# Reading an antibody interface on a LuxR-type helix-turn-helix domain

## The starting design and how it sits

The target is an HTH luxR-type domain-containing protein from Hyphomicrobiales; domains of this family typically bind DNA. The binder is an antibody Fv, its heavy chain marked H: and its light chain L:, and residues without a prefix belong to the target. Numbering runs sequentially along each chain. All structures here are modelled, so every effect on binding is a prediction drawn from those models, not a measurement.

Target: MDATELTALTLFANGRSADEIAQTLSLSKSMVQHHLRVATRKLGGRNRVHAVAIAVETGLIKPARGERA

Starting design: VH: QVQLQESGPELVKPGASVKISCKASGYSFTDQQFSWVKQSNGKSLEWIGIIFTLDSYANYNQKFKGKATLTVDQASSTAYMQLNSLTSEDSAVYYCVRGNKKDGAWEYWGQGTTLTVSS VL: DIVLTQSPSSIYASLGERVTLTCKASQDVGRFVNWFQQKPGKSPKTLIYRSSILADGVPSRFSGGGSGQDYSLTISSLEFEDIGIYYCLQYDDNPYTFGGGTRLEIK

Co-folded model of the target and the binder:
Amino acid sequence: MDATELTALTLFANGRSADEIAQTLSLSKSMVQHHLRVATRKLGGRNRVHAVAIAVETGLIKPARGERA
Amino acid sequence: QVQLQESGPELVKPGASVKISCKASGYSFTDQQFSWVKQSNGKSLEWIGIIFTLDSYANYNQKFKGKATLTVDQASSTAYMQLNSLTSEDSAVYYCVRGNKKDGAWEYWGQGTTLTVSS
Amino acid sequence: DIVLTQSPSSIYASLGERVTLTCKASQDVGRFVNWFQQKPGKSPKTLIYRSSILADGVPSRFSGGGSGQDYSLTISSLEFEDIGIYYCLQYDDNPYTFGGGTRLEIK
């Protein structure tokens, strides 16, 4: 998994939208979707939700705790 | 240096299918992105779709879903576009375009393939 | 779909003149704008990417700028070889969309 894919997935796992990820990483929205798709396939996830679960379970990412609502 | 060579002009009958090729050279094909563009009447440009060679994932302009199918062949370093159920409205020049790896900016254009659909 | 509106549709300008073309997007496209030049009978040629980065081999008299929804291409001193049609493209979001073009001619 390359650094951009991992960073995009981490931001996604922390509840960021594709638009927010695009802004943060200075990428087009199309490239954000590409990186998230590739990350999902590299993790063997059926979808992005499953990919996040695998990444957390294997210790590739550590999601931030949510703020009080 | 990347060079994109498209297949030659096609004259076909309505209802037929055609497969246009775009051979890439001068660079690795394994992690690239290619868009296809239709130019009608020498003016109107429309994006048909994009294909990523890494995972063969294609994403289409909704207007062209069912009309166009994008594929890649790693062994021949070639991107393909198949157009189905041809009508006279499909007569146009078709370009393949390579987007750069960093941000997807369109850097290199094929020479174009003229498609003429005649009854 | 993101609409790109190019203006003017045609420019008639003299050699050596400064020429500016505009491309307005219907939403913020994050500077993911290409500019292309197309001469009659030829495939398009990339001039500018990321709104302002000059492509390799493009003369320094070309420059691009803008952000958000408003983008421009400038030719600092018009030359005869600059005749053609200029298009902008947004490649921020699917579907990618083109402007309608600006025709540039020498008067």

The binder sits on a strongly basic surface: K29, R37, R41 and K42 all lie at the site. The heavy chain covers the helix side. H:D55 forms salt bridges with R37 and R41, H:Y57 lies against R37, H:F52 rests on H34, and H:L54 touches V38. The light chain covers the stretch from L27 to S30. L:D92 pairs with K29 by charge and hydrogen-bonds to K29 and S30, L:D93 sits against K29, L:F32 covers L27 and S28, and L:Y96 lies on S30.

Each variant below is compared with the baseline, the best design so far. A variant becomes the new baseline only if it is predicted to do better.

## H:D55→Q

After H:D55→Q, the binder is predicted to hold on to the target far more loosely than the baseline does. The aspartate bridges R37 and R41; the glutamine cannot be placed with confidence. The likely reason is charge: glutamine is neutral and cannot form a salt bridge with either arginine. The baseline is unchanged.

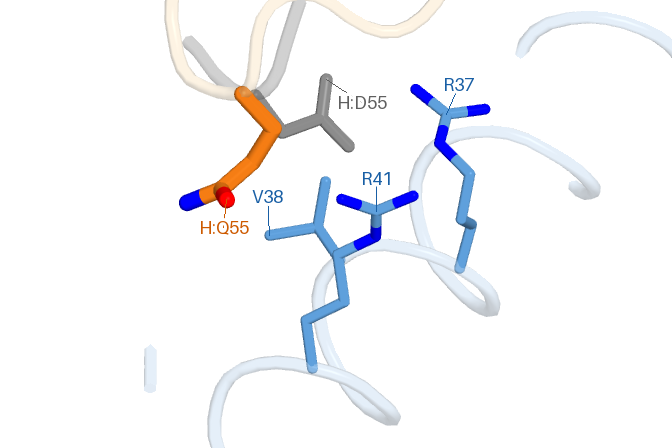
Close-up of H:D55→Q laid onto the earlier design's pose, with the old side chain gray, the new one orange and target residues R37, V38 and R41 blue. Only one of the repeated predictions is pictured each time, with dashes for its possible hydrogen bonds; the text counts only contacts that most of the models share.

## H:D103→T

The H:D103→T form of the binder is predicted to grip the target about as tightly as the baseline. The aspartate only grazes S28 and M31, and so does the threonine. With so little contact on either side of the edit, a small effect is unsurprising. The baseline stays as it was.

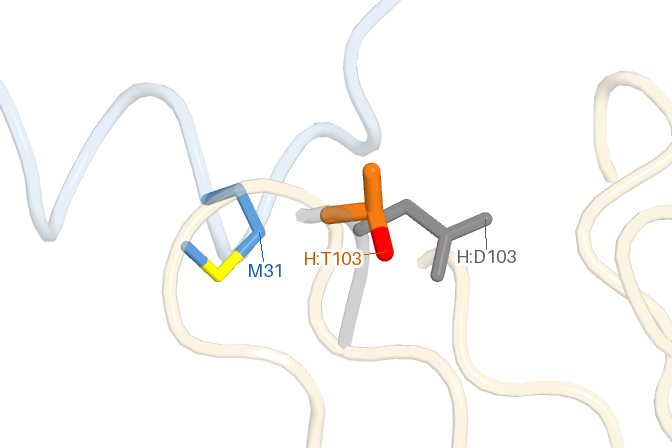
Close-up of H:D103→T near target residue M31.

## H:K102→I with L:N94→R

The effect of H:K102→I and L:N94→R together on target engagement is a predicted improvement over the baseline, and this variant replaces it. H:102 has only slight contact with L27 and M31 before and after. L:94 changes more: asparagine hardly reaches S30, whereas arginine lies against it and hydrogen-bonds to both its backbone and its side chain. L:D92 gives up one backbone hydrogen bond to S30. The longer, charged arginine plausibly helps, but the two edits are not separated.

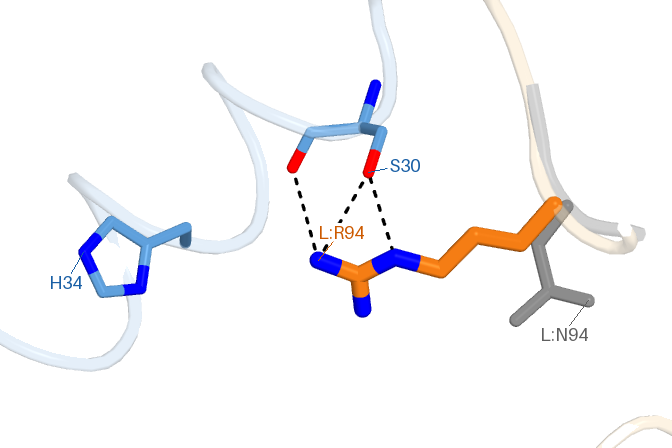
Close-up of L:N94→R with target residues S30 and H34.

## H:D55→E with L:D93→S

It is through H:D55→E and L:D93→S that the binder is modified, and its predicted affinity for the target falls sharply. Glutamate keeps the negative charge and the bridge to R37 but loses the one to R41. Serine has only marginal contact with K29, where the aspartate sat firmly against it. Both changes weaken acidic contacts with a basic surface, a likely reason for the drop, though the share of each is unknown. The baseline stands.

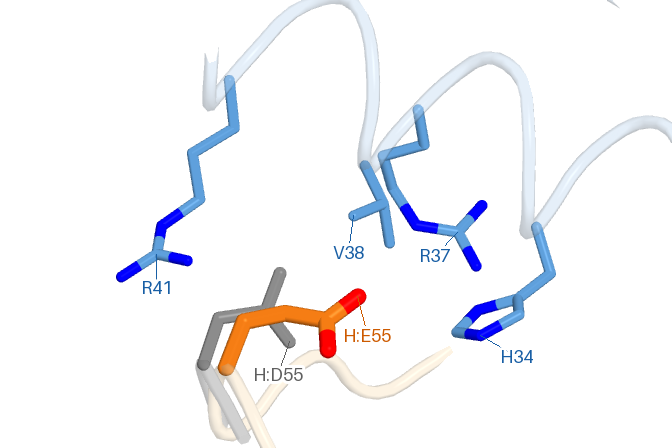
Close-up of H:D55→E with target residues H34, R37, V38 and R41.

## L:R94→K

L:R94→K may render the binder about as potent as the baseline at binding the target, by prediction. The arginine's hydrogen bonds to S30 disappear, and the lysine has only light contact there. Since the prediction hardly moves, those bonds are probably not essential; lysine does keep the positive charge. The arginine stays in the baseline.

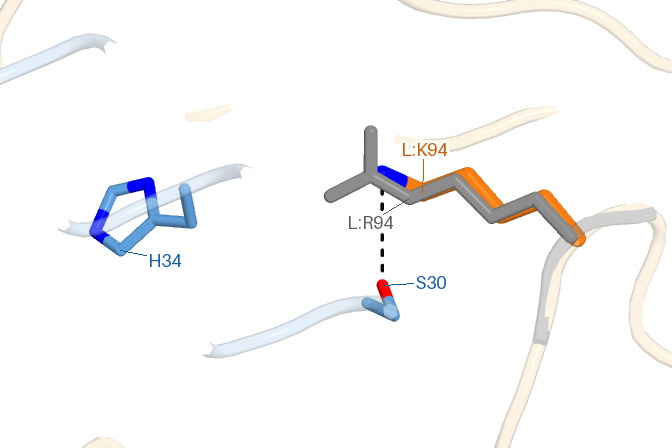
Close-up of L:R94→K with target residues S30 and H34.

## H:Q33→W with L:D92→E and L:Y96→F

Introducing H:Q33→W, L:D92→E and L:Y96→F is predicted to lower binding to the target by a large margin. In the baseline, H:Q33 lies at the edge of M31, L:D92 holds K29 and S30, and L:Y96 rests on S30 and hydrogen-bonds to it. None of the three new side chains can be placed reliably, so the model gives no replacement contacts to read. Glutamate keeps the charge of L:D92 but is longer, which may not suit so closely bonded a position. No single edit can be blamed, and the baseline holds.

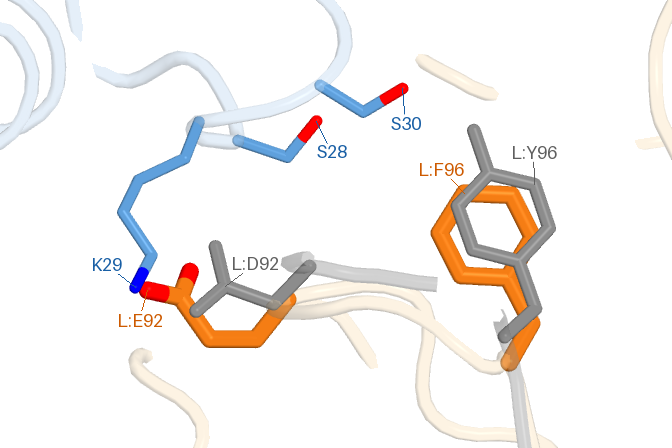
Close-up of L:D92→E and L:Y96→F with target residues S28, K29 and S30.

## L:Y96→W

After L:Y96→W, the binder is expected to hold on to the target far more loosely than the baseline does. Tryptophan still lies against S30 but loses tyrosine's hydrogen bond. Its neighbour L:R94 also loses its bond to the S30 backbone and its close contact with that residue. The larger ring probably crowds this spot. The edit is made alone, so the predicted loss belongs to it, and the baseline does not change.

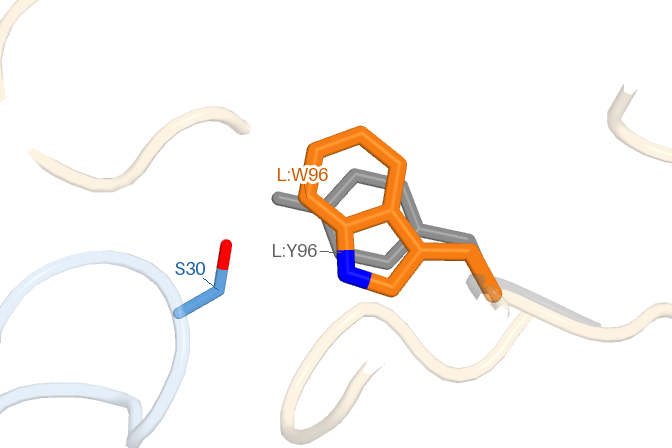
Close-up of L:Y96→W with target residue S30.

## H:Y57→N with L:D28→L and L:D92→L

The form of the binder with H:Y57→N, L:D28→L and L:D92→L is predicted to grip the target far less tightly. The tyrosine lies on R37, L:D28 is loosely placed near K29, and L:D92 makes the salt bridge and hydrogen bonds at K29. The replacements have no dependable position. Two acidic residues near a lysine become greasy ones, a plausible cause, but the edits are not tested apart. The baseline is kept.

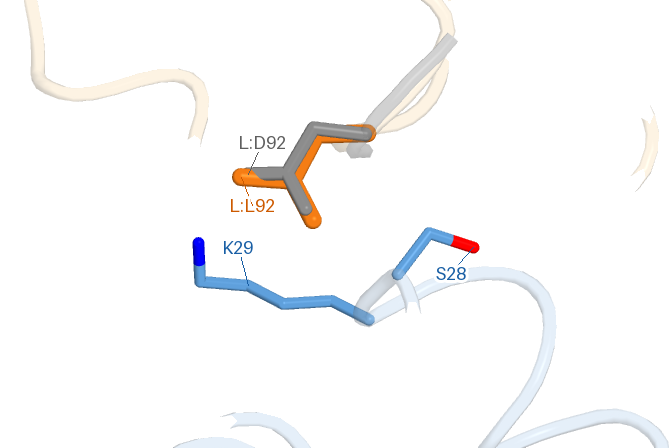
Close-up of L:D92→L laid onto the earlier design's pose, with target residues S28 and K29.

## H:F52→W with L:D92→K and L:D93→E

The effect of H:F52→W, L:D92→K and L:D93→E on target engagement is a large predicted reduction relative to the baseline. Before the edits, phenylalanine rests on H34 and the two aspartates face K29. Afterwards, none of the three positions is modelled with confidence. Lysine at L:92 would set positive charge against positive charge, the likeliest problem, although the other edits may contribute. The baseline remains.

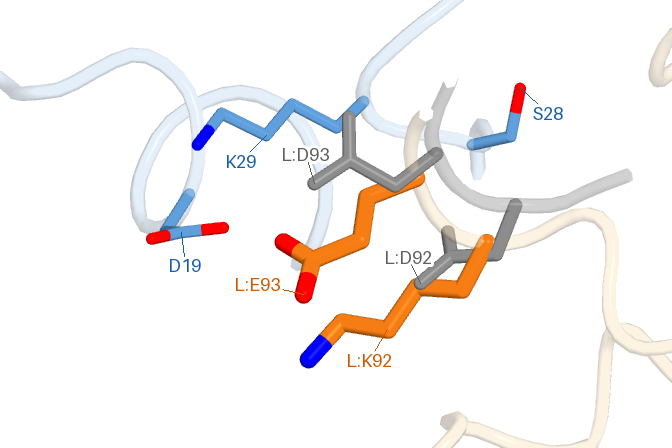
Close-up of L:D92→K and L:D93→E with target residues D19, S28 and K29.

## H:L54→E with H:S56→G and L:Y96→F

It is through H:L54→E, H:S56→G and L:Y96→F that the binder is modified, and its predicted affinity for the target rises. In the current baseline H:L54 has no lasting contact; glutamate there forms a salt bridge with R41. H:56 touches nothing steadily in either form. Phenylalanine at L:96 gives up the hydrogen bond to S30 but still lies against it. The new charge pairing is the most visible gain, though the edits arrive together. All three enter the new baseline.

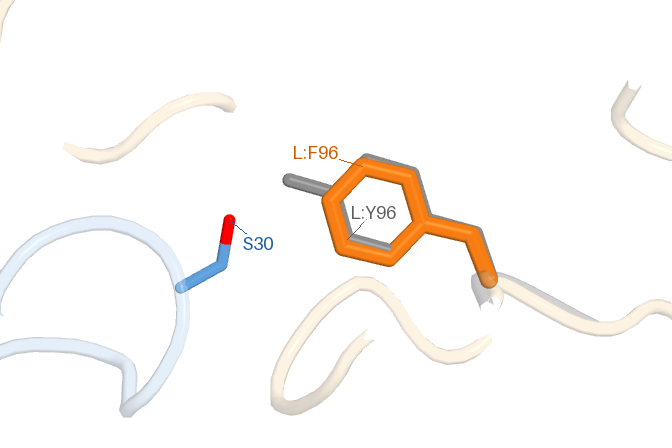
Close-up of L:Y96→F with target residue S30.

## H:Y57→S with L:F32→L and L:R50→A

H:Y57→S, L:F32→L and L:R50→A may render the binder far less potent at binding the target, by prediction. Tyrosine covers R37, phenylalanine covers L27 and S28, and L:R50 lies at the fringe of S26. The new residues are all smaller, and none is placed with confidence. Lost aromatic surface is a reasonable suspect, without saying which position matters most. The baseline is retained.

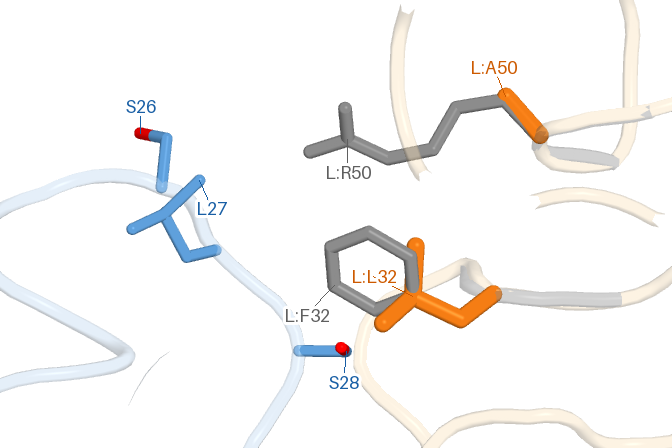
Close-up of L:F32→L and L:R50→A laid onto the earlier design's pose, with target residues S26, L27 and S28.

## H:W106→L

Introducing H:W106→L is predicted to raise binding to the target. Neither the tryptophan nor the leucine has a steady contact with the target, so the contacts do not explain the gain. Because the edit is made alone, the predicted improvement is its own, and it joins the baseline.

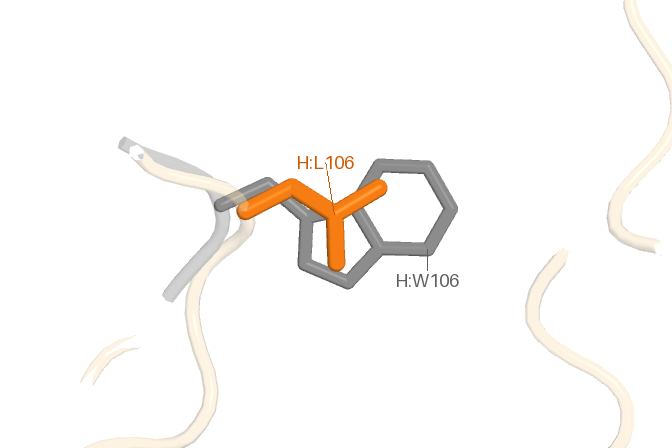
Close-up of H:W106→L, where no target residue is close enough to be drawn.

## H:G104→L with L:Y91→R

After H:G104→L and L:Y91→R, the binder is predicted to hold on to the target far more loosely than the baseline does. Leucine gains a firm contact with M31 that glycine lacks, while L:91 stays at the margin of S28 and S30 in both forms. The listed contacts do not account for the loss; an added contact evidently does not guarantee a better prediction. The baseline is untouched.

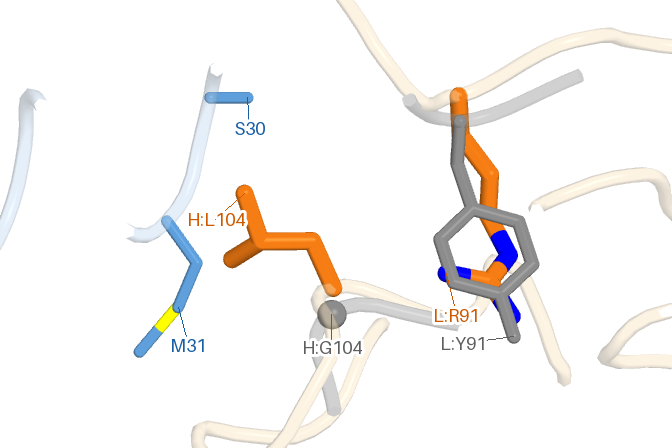
Close-up of H:G104→L and L:Y91→R with target residues S30 and M31.

## H:F52→Y with H:I102→L and L:Y91→E

The form of the binder with H:F52→Y, H:I102→L and L:Y91→E is predicted to grip the target less tightly. Tyrosine still rests on H34, H:102 loses its slight contact with M31, and L:91 remains peripheral. Elsewhere, H:E54 gains a salt bridge with K42 but comes near the target's E5, a like charge, and L:R94 loses its bond to the S30 backbone. These mixed shifts do not single out a cause. The baseline carries on.

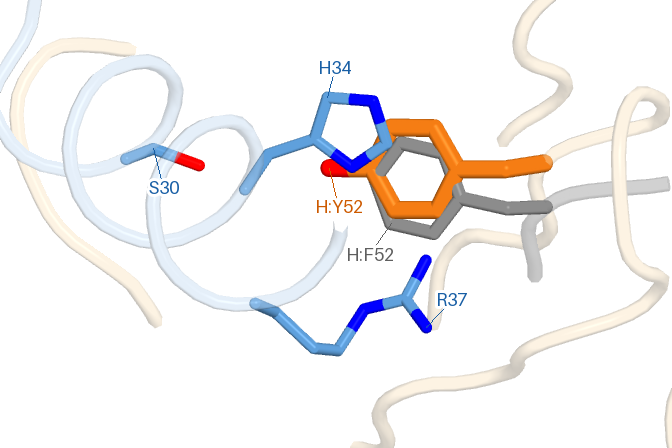
Close-up of H:F52→Y with target residues S30, H34 and R37.

## H:T53→P with H:I102→Y and L:R94→Y

The effect of H:T53→P, H:I102→Y and L:R94→Y on target engagement is a predicted reduction relative to the baseline. H:53 has no steady contact in either form, and H:102 keeps only a faint one with M31. Tyrosine at L:94 lies on S30 without arginine's hydrogen bonds, while the backbone of L:Y91 gains one to S30. Tyrosine also lacks the positive charge that lysine kept at L:94, which may matter, but the three edits are not separated. The baseline is unaltered.

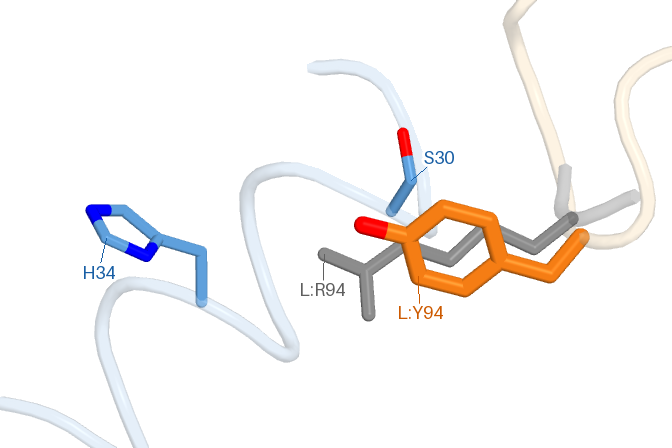
Close-up of L:R94→Y with target residues S30 and H34.

## H:Y57→W

It is through H:Y57→W that the binder is modified, and its predicted affinity for the target holds about steady. Both side chains lie against R37. Tryptophan is larger but still aromatic, which probably explains why so little changes. The tyrosine stays in the baseline.

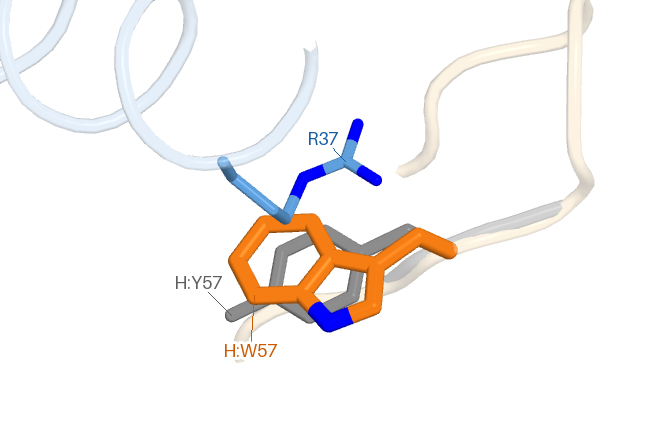
Close-up of H:Y57→W with target residue R37.

## The final design

The best design overall is the variant completed by H:W106→L. It also carries H:K102→I, L:N94→R, H:L54→E, H:S56→G and L:Y96→F, and is predicted to bind far more strongly than the start.

Final design: VH: QVQLQESGPELVKPGASVKISCKASGYSFTDQQFSWVKQSNGKSLEWIGIIFTEDGYANYNQKFKGKATLTVDQASSTAYMQLNSLTSEDSAVYYCVRGNKIDGALEYWGQGTTLTVSS VL: DIVLTQSPSSIYASLGERVTLTCKASQDVGRFVNWFQQKPGKSPKTLIYRSSILADGVPSRFSGGGSGQDYSLTISSLEFEDIGIYYCLQYDDRPFTFGGGTRLEIK

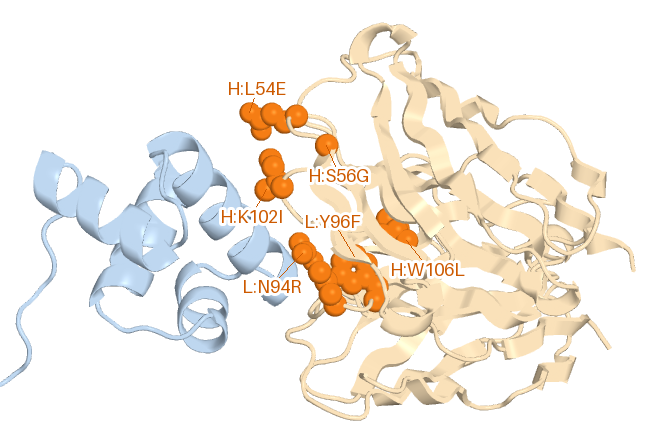
The whole final complex, target pale blue and binder pale orange, with the side chains that differ from the start as orange spheres.

## What this target wants from a binder

The predictions favor acidic side chains against the basic surface. H:55 is the clearest case: aspartate bridges R37 and R41, and neutral glutamine alone costs a great deal. Glutamate there also fares badly, but only alongside another edit. Glutamate at H:54 can reach R41 and belongs to an improving set. At L:92 and L:93, aspartate facing K29 is the safe choice; every replacement tried sits in a losing group, so the cost of each remains uncertain.

Aromatic residues suit the flatter contacts. H:57 accepts tyrosine or tryptophan over R37, while the small polar replacements appear only in losing groups. Phenylalanine at H:52 over H34, and at L:32 over L27 and S28, is best kept, though neither is tested alone. L:96 takes tyrosine or phenylalanine against S30, but tryptophan is to be avoided.

At L:94, arginine and lysine are predicted to do about equally well. H:103 tolerates change. Leucine is favored over tryptophan at H:106 for reasons the contacts do not show. The predictions warn most clearly against removing the negative charge at H:55 and overfilling L:96.